Side-chain changes in a minibinder against GreA

The target is the transcription elongation factor GreA from Euzebya.

Target sequence: MSETEHAEHLTQQAHDRLKEELQRRSTTLRQEITDRIEVARGHGDLKENAEYHAAKDEQGMNEDRIRVLESRLRNAVISEVDPNSGEVAVGMIVTVDDDGDVEEYFIGSMEDTPGEGVEVVSASSPMGKALLGSKTGDAVSYTGPTGVTFTMTITDVRAP

Starting binder sequence: QNLVEIFRENPELKEKLDRLLELINKQGKVKTTLDELLESVPPDDADGVARKILLYISMYPPNEAYEEIKEAWDELKKAYDEWKKENQ

The two are predicted to dock like this:
Amino acid sequence: MSETEHAEHLTQQAHDRLKEELQRRSTTLRQEITDRIEVARGHGDLKENAEYHAAKDEQGMNEDRIRVLESRLRNAVISEVDPNSGEVAVGMIVTVDDDGDVEEYFIGSMEDTPGEGVEVVSASSPMGKALLGSKTGDAVSYTGPTGVTFTMTITDVRAP
Amino acid sequence: QNLVEIFRENPELKEKLDRLLELINKQGKVKTTLDELLESVPPDDADGVARKILLYISMYPPNEAYEEIKEAWDELKKAYDEWKKENQ
């Protein structure tokens, strides 16, 4: 079994956004899609068939997303930011120097919105996993999904 | 050689890079165009472009689209390597 640890560390904001999305998709959106399916069935022509198949496709995608959201929330652990930590953790902004290319990254999930000029790195990504637990001054190295090794130096860690 | 000119002059290479960037951009909040990517590195630095693309891929969690992105990367790299052999 390749998945013996399932915890996904999230900011409070990201967790709340996942919960809100699940609620919307499993209540309001599900009903809207069901209504579209019923309307499409009532027409009885080629246009109805295309609308019916589009609505059924949207239903399948929505149900798939609901299952993903339920799994993520079931496994979620909310991480609190310690602004004085100096250690890279979920919810922190990390500045890295990649051979002269200096960038700022927010460590979190795709549901986070850290602000202008800061890109999100998923805590569960190869890059995010390598950065977690590091401190200012550390050299971090990791191998990406295509086999290429990245090395970068952490020059700053701060709360948003 | 200037990568902007190479990709502009070779529709197959441009198409494969555009497709790869489209797949990457659908994964997250990062929005990158061909022009922006090529401007982010020296104009003759193919390794720098490749490194930037692979960095972007490493920023997203593994999911079912991950394999499609890796396949698009492999297709682009193969096409570029073949172009390079023929054009020195």

All structures and shifts in binding described here are computed, not measured.

The first step, M59R, likely disfavors complex formation according to the prediction. Met59, on binder helix 4, lies against the target's strand residues Tyr105, Glu119 and Val121, while its backbone hydrogen-bonds to Ser122 and Ser125. Arginine keeps those backbone bonds and adds a salt bridge to Glu119, but loses Tyr105, and binder Ser58 loses its hydrogen bond to target Tyr142. The charge pair apparently cannot replace methionine's nonpolar fit, so the starting design remains the running best.

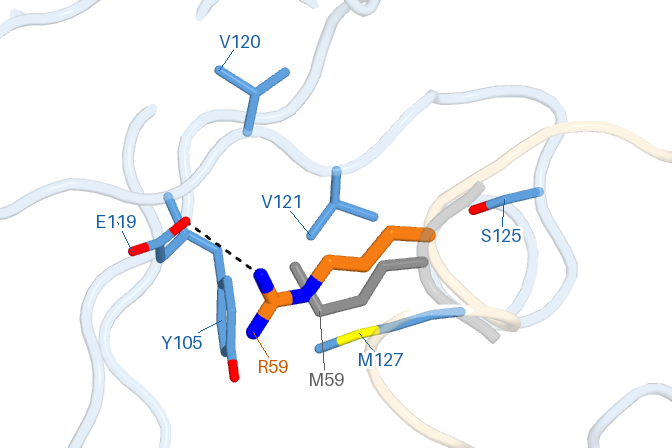
M59R, with the old side chain in gray, the new one in orange, and target residues including Tyr105, Glu119 and Val121 in blue. In every panel, a dashed line is a polar contact in that particular model; the text counts only contacts that most of the models share.

Due to L55Y, the predicted interaction is severely undermined. Leu55 sits one turn earlier on binder helix 4, nestled against the target's Met127 and Phe150. The variant cannot be placed reliably on the target, so its contacts are unknown, but a long ring with a polar tip may simply not fit this greasy spot. Leucine stays.

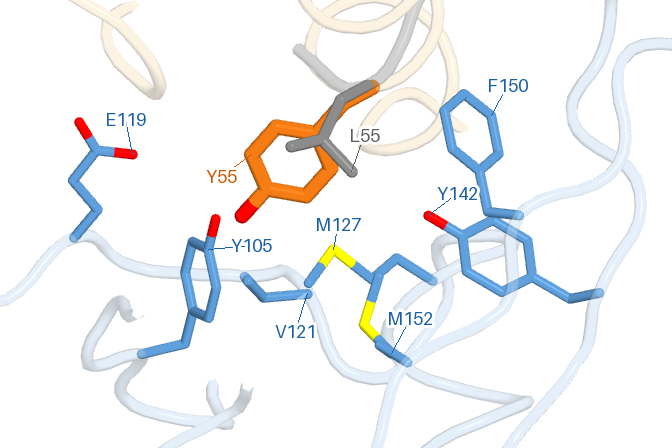
L55Y overlaid on the earlier design's pose, with target Tyr105, Met127, Tyr142 and Phe150.

Here K29R is examined, and modelled binding is essentially unaffected. Lys29, in a binder loop, hydrogen-bonds to the backbone of target Met110 and Asp112, but lies near the like charge of target Arg17. Arginine rests against Met110 instead, and binder Trp73 picks up target Thr146. This looks like an even trade of modest contacts, and the change is not kept.

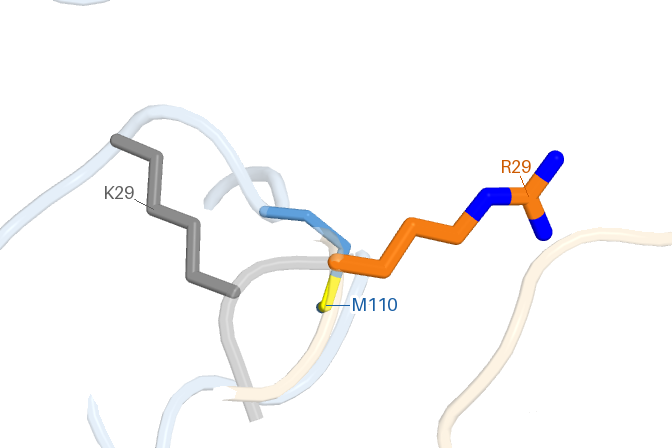
K29R beside target Met110, with the old binder overlaid on the new pose.

As far as binding the target goes, R51D is predicted to be highly detrimental. Arg51, on binder helix 4, forms a salt bridge with target Asp98 and leans on target Phe150. No dependable structure emerges for the variant. Aspartate is shorter and reverses the charge, so it probably turns attraction to Asp98 into repulsion. The running best keeps arginine.

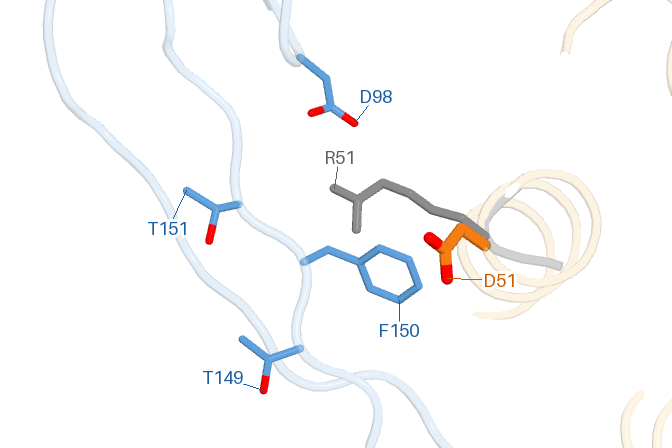
R51D with target Asp98, Thr149, Phe150 and Thr151.

According to the prediction, the L54I variant binds the target worse than the running best, and it is dropped. Leu54, on binder helix 4, touches the target's Thr146, Val148 and Phe150, while the placement of the isoleucine variant is uncertain. These side chains match in size and are both hydrophobic, which points to shape: isoleucine branches at the beta carbon, crowding the helix backbone.

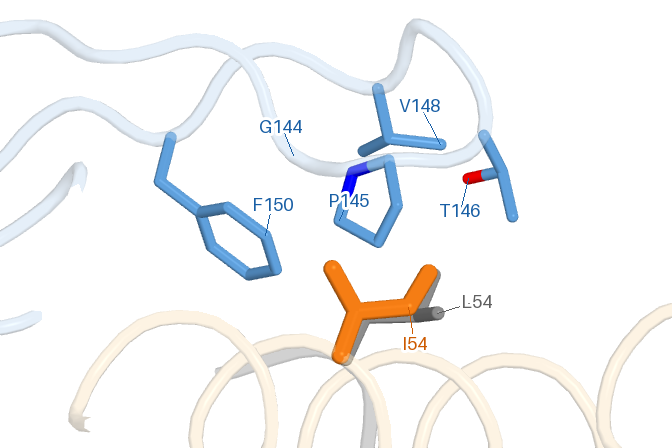
L54I with target Thr146, Val148 and Phe150.

Note that L55E is expected to weaken the complex greatly. The model settles on no trustworthy arrangement, but glutamate would put a charge where binder Leu55 meets target Met127 and Phe150, and burying a carboxylate without a partner is costly. Together with the tyrosine result, this suggests a need for a moderately sized, nonpolar side chain. Leu55 is retained.

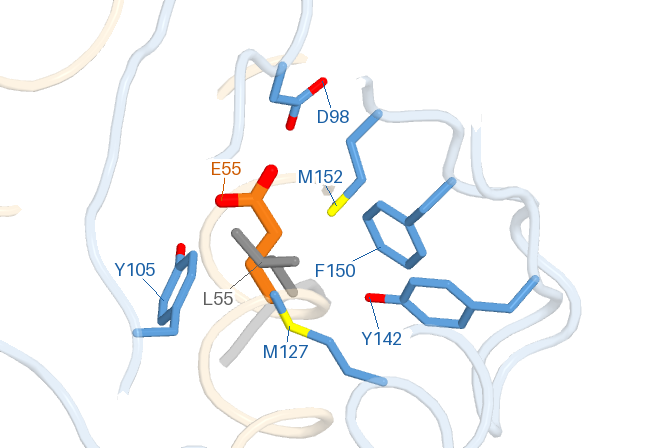
L55E overlaid on the earlier design's pose, with target Asp98, Met127 and Phe150.

The next change, S58Y, likely disfavors complex formation, and by a wide computed margin. Ser58, on binder helix 4, touches and hydrogen-bonds to target Tyr142, while its backbone bonds to target Ser125 and Met127. Such backbone bonds require the chains to approach closely, presumably leaving no room for a tyrosine ring. The variant has no reliable docked structure, and serine stays.

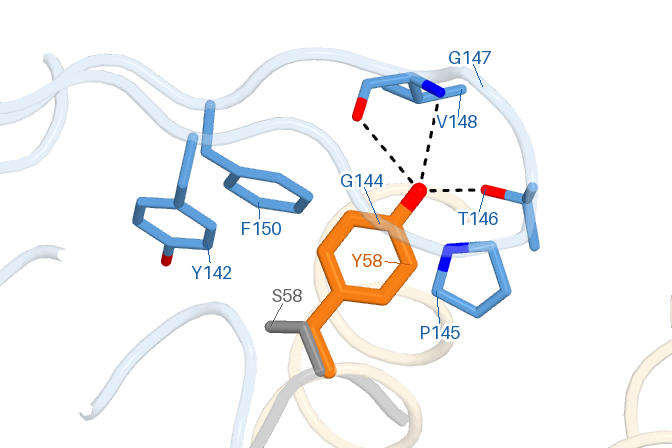
S58Y with target Tyr142, Gly144, Pro145 and Phe150.

Due to R51L, the modelled interaction is badly undermined. Leucine suits a helix and could in principle cover target Phe150 as binder Arg51 does, but it cannot pair with target Asp98. With no credible pose to inspect, the inference is only that avoiding a negative charge is not enough here. The change is discarded.

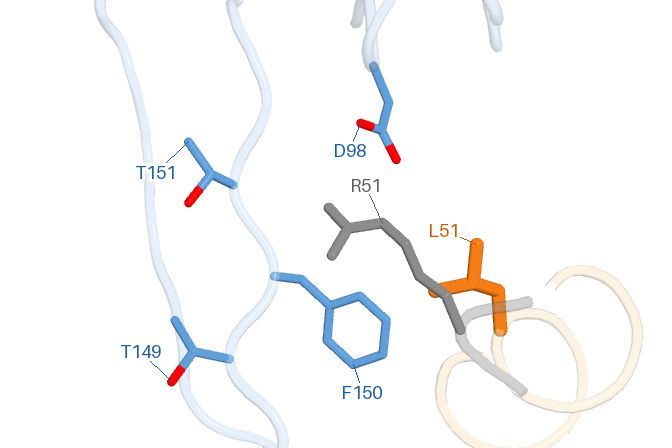
R51L near target Asp98 and Phe150.

This step examines L54V, and predicted binding is diminished by it. Valine still reaches target Thr146 and Phe150 but no longer Val148. Nearby, binder Leu55 leaves Phe150, and the hydrogen bonds from binder Ser58 to target Tyr142 and from binder Met59 to target Ser125 disappear. New contacts by binder Pro61, Lys70 and Trp73 evidently do not compensate. Valine shares isoleucine's beta branch, which may be the common problem. The running best is unchanged.

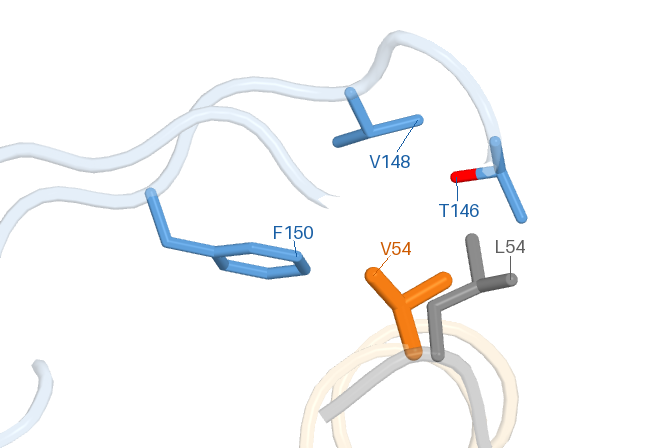
L54V with target Thr146, Val148 and Phe150.

For binding the target, M59Y is computed to be strongly detrimental. Binder Met59 can bend to follow the surface made by target Tyr105, Glu119 and Val121. A rigid ring may be unable to do so without disturbing the neighboring backbone hydrogen bonds, though the variant's position is too uncertain to confirm this. Methionine stays.

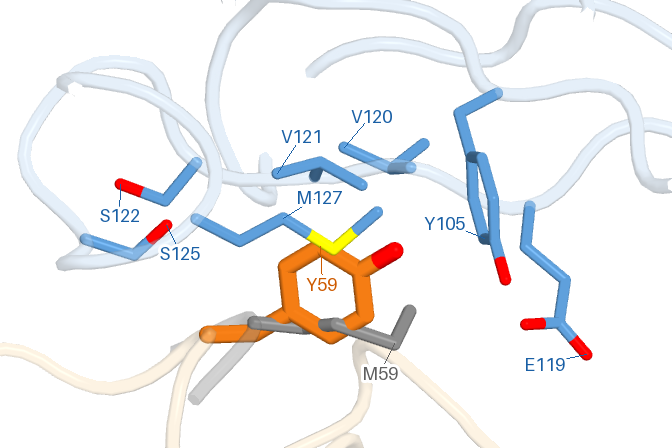
M59Y overlaid on the earlier design's pose, with target Tyr105, Glu119, Val121 and Ser122.

The prediction has the M59K variant binding far worse than the running best, so it too is set aside. Lysine is flexible like methionine and might pair with target Glu119, yet no convincing complex forms in the model. As with arginine, a charged tip seems a poor substitute for nonpolar contact with target Tyr105 and Val121.

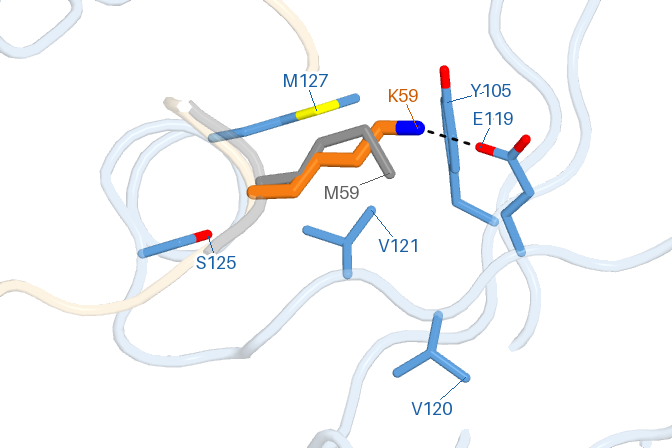
M59K with target Tyr105, Glu119, Val121 and Met127.

Note that R51F is expected to weaken the complex sharply. Phenylalanine could conceivably stack on target Phe150, but the variant yields no reliable binding geometry. Aspartate, leucine and phenylalanine all remove the long, positive side chain that reaches target Asp98, which may explain their shared outcome in this design. Arg51 remains in the binder.

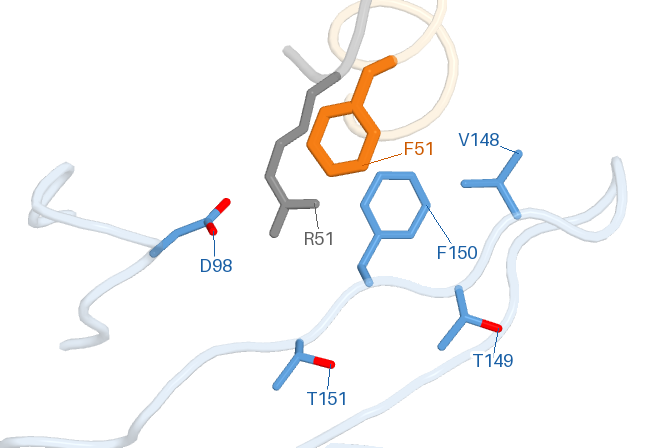
R51F with target Asp98, Val148 and Phe150.

K29Y likely favors complex formation, and the predicted gain is large. Where binder Lys29 offers hydrogen bonds to the target backbone, tyrosine spreads across the target's loop residues Ser109 and Met110 and strand residues Val120, Val121 and Ser122. The positive charge near target Arg17 also goes. Both effects plausibly help, since arginine, which keeps the charge and covers only Met110, makes little difference. This variant becomes the running best.

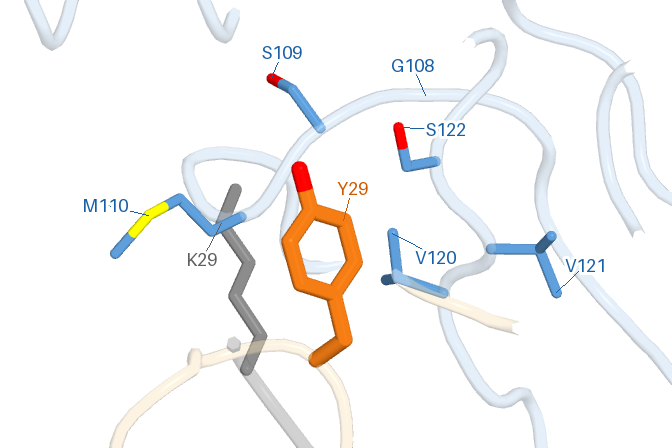
K29Y with target Ser109, Met110, Val120, Val121 and Ser122, the old binder overlaid on the new pose.

Due to Y66W, the computed interaction is undermined. Tyr66, on binder helix 5, rests on target Pro145. Tryptophan keeps that contact and adds target Pro126, while binder Lys70 also reaches Pro145. However, binder Ser58 and Met59 lose their hydrogen bonds to target Tyr142 and Ser125, respectively, just as with L54V. The larger ring may nudge helix 4 out of its seat, costing more than the added packing returns. Tyr66 is kept.

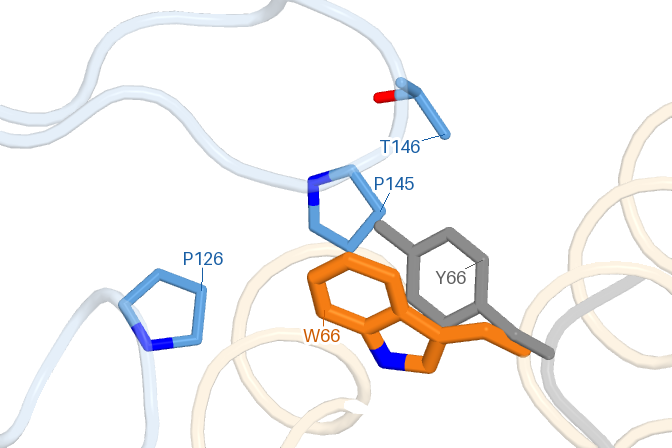
Y66W with target Pro126, Pro145 and Thr146.

Here Y60L is examined, and predicted binding is enhanced by it. In the running best, this binder loop residue only grazes target Ser122, Ser125 and Pro126, and leucine does the same, so its own contacts do not explain the gain. Elsewhere, binder Met59 gains target Met127, binder Pro62 gains target Ser124, and binder Trp73 gains target Thr146, while binder Arg51 loses its salt bridge to target Asp98. The binder may be settling a little differently. Y60L is carried forward alongside K29Y.

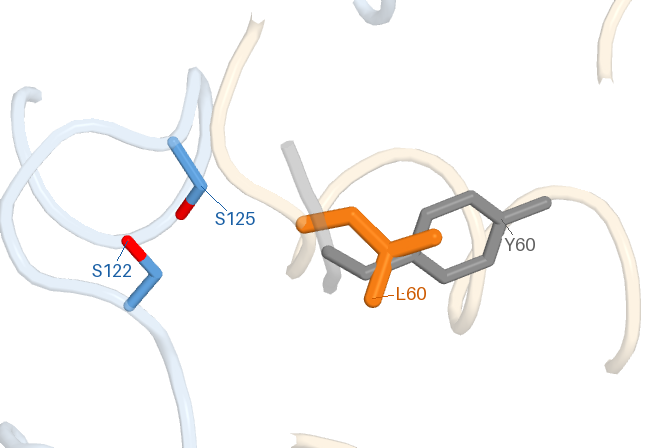
Y60L with target Ser122 and Ser125.

As far as modelled binding goes, L54A is beneficial. In the running best, binder Leu54 touches target Thr146 and Val148. Alanine, though smaller, keeps both and also meets target Phe150, while binder Ile57 comes against Thr146. A methyl group probably lets helix 4 sit closer, and alanine favors a helix more than beta-branched isoleucine or valine does, although those were tried on the starting design. L54A joins the running best.

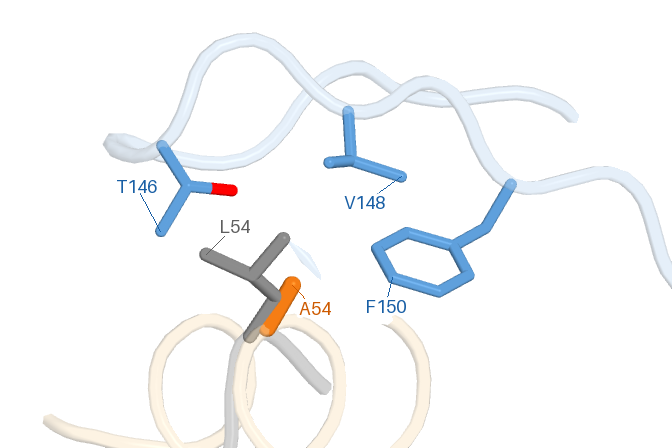
L54A with target Thr146, Val148 and Phe150.

According to the prediction, the W73T variant binds about as well as the running best. Trp73, on binder helix 5, lies against target Thr146. Threonine makes no lasting contact with the target, and binder Ala54 also loses touch with Thr146. That so much side chain can go with so little effect suggests this contact contributes little. The change is not adopted.

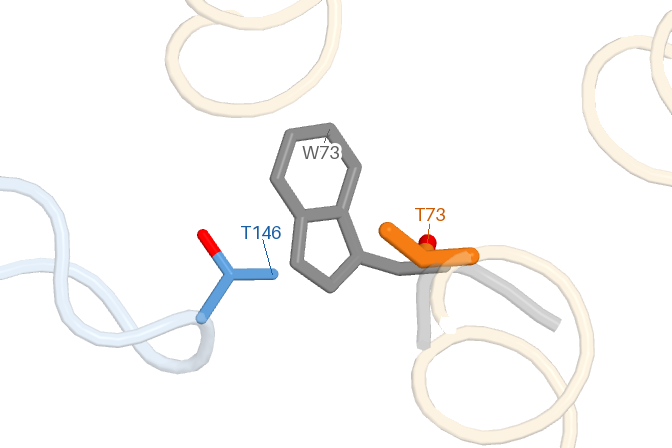
W73T with target Thr146.

The best design overall is K29Y+L54A+Y60L, which has a confidently modelled interface and is predicted to bind far better than the start.

Final binder sequence: QNLVEIFRENPELKEKLDRLLELINKQGYVKTTLDELLESVPPDDADGVARKIALYISMLPPNEAYEEIKEAWDELKKAYDEWKKENQ

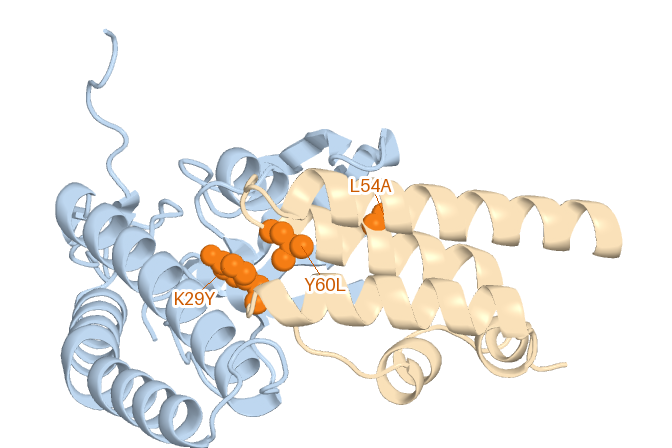
The whole final complex, with the target in pale blue, the binder in pale orange, and the side chains of K29Y+L54A+Y60L as orange spheres.

The predictions favor a binder that holds helix 4 close against GreA, with Ser58 and Met59 at the center. Position 58 suits a small side chain able to hydrogen-bond to target Tyr142, and position 59 a flexible, nonpolar one lying on target Tyr105, Val121 and Met127. Their backbones bond to target Ser122, Ser125 and Met127. Beside them, the preferred binder residues are leucine at 55, against target Phe150, and alanine at 54, against target Thr146, Val148 and Phe150.

Outside that helix, the predictions favor tyrosine at binder position 29, covering the target patch around Met110 and Val121. They prefer leucine to tyrosine at binder position 60, and tyrosine to tryptophan at 66, opposite target Pro145. Binder position 73 tolerates threonine. Arg51 is worth keeping in the binder because every replacement tried fares much worse, although it makes no steady target contact in the final model.

The things to avoid are tyrosine-sized rings at binder positions 55, 58 and 59, a negative charge at 55, a positive one at 59, and beta branching at 54. Extra contact at the edge also appears to be a poor bargain for predicted binding when it comes with the loss of the central hydrogen bonds.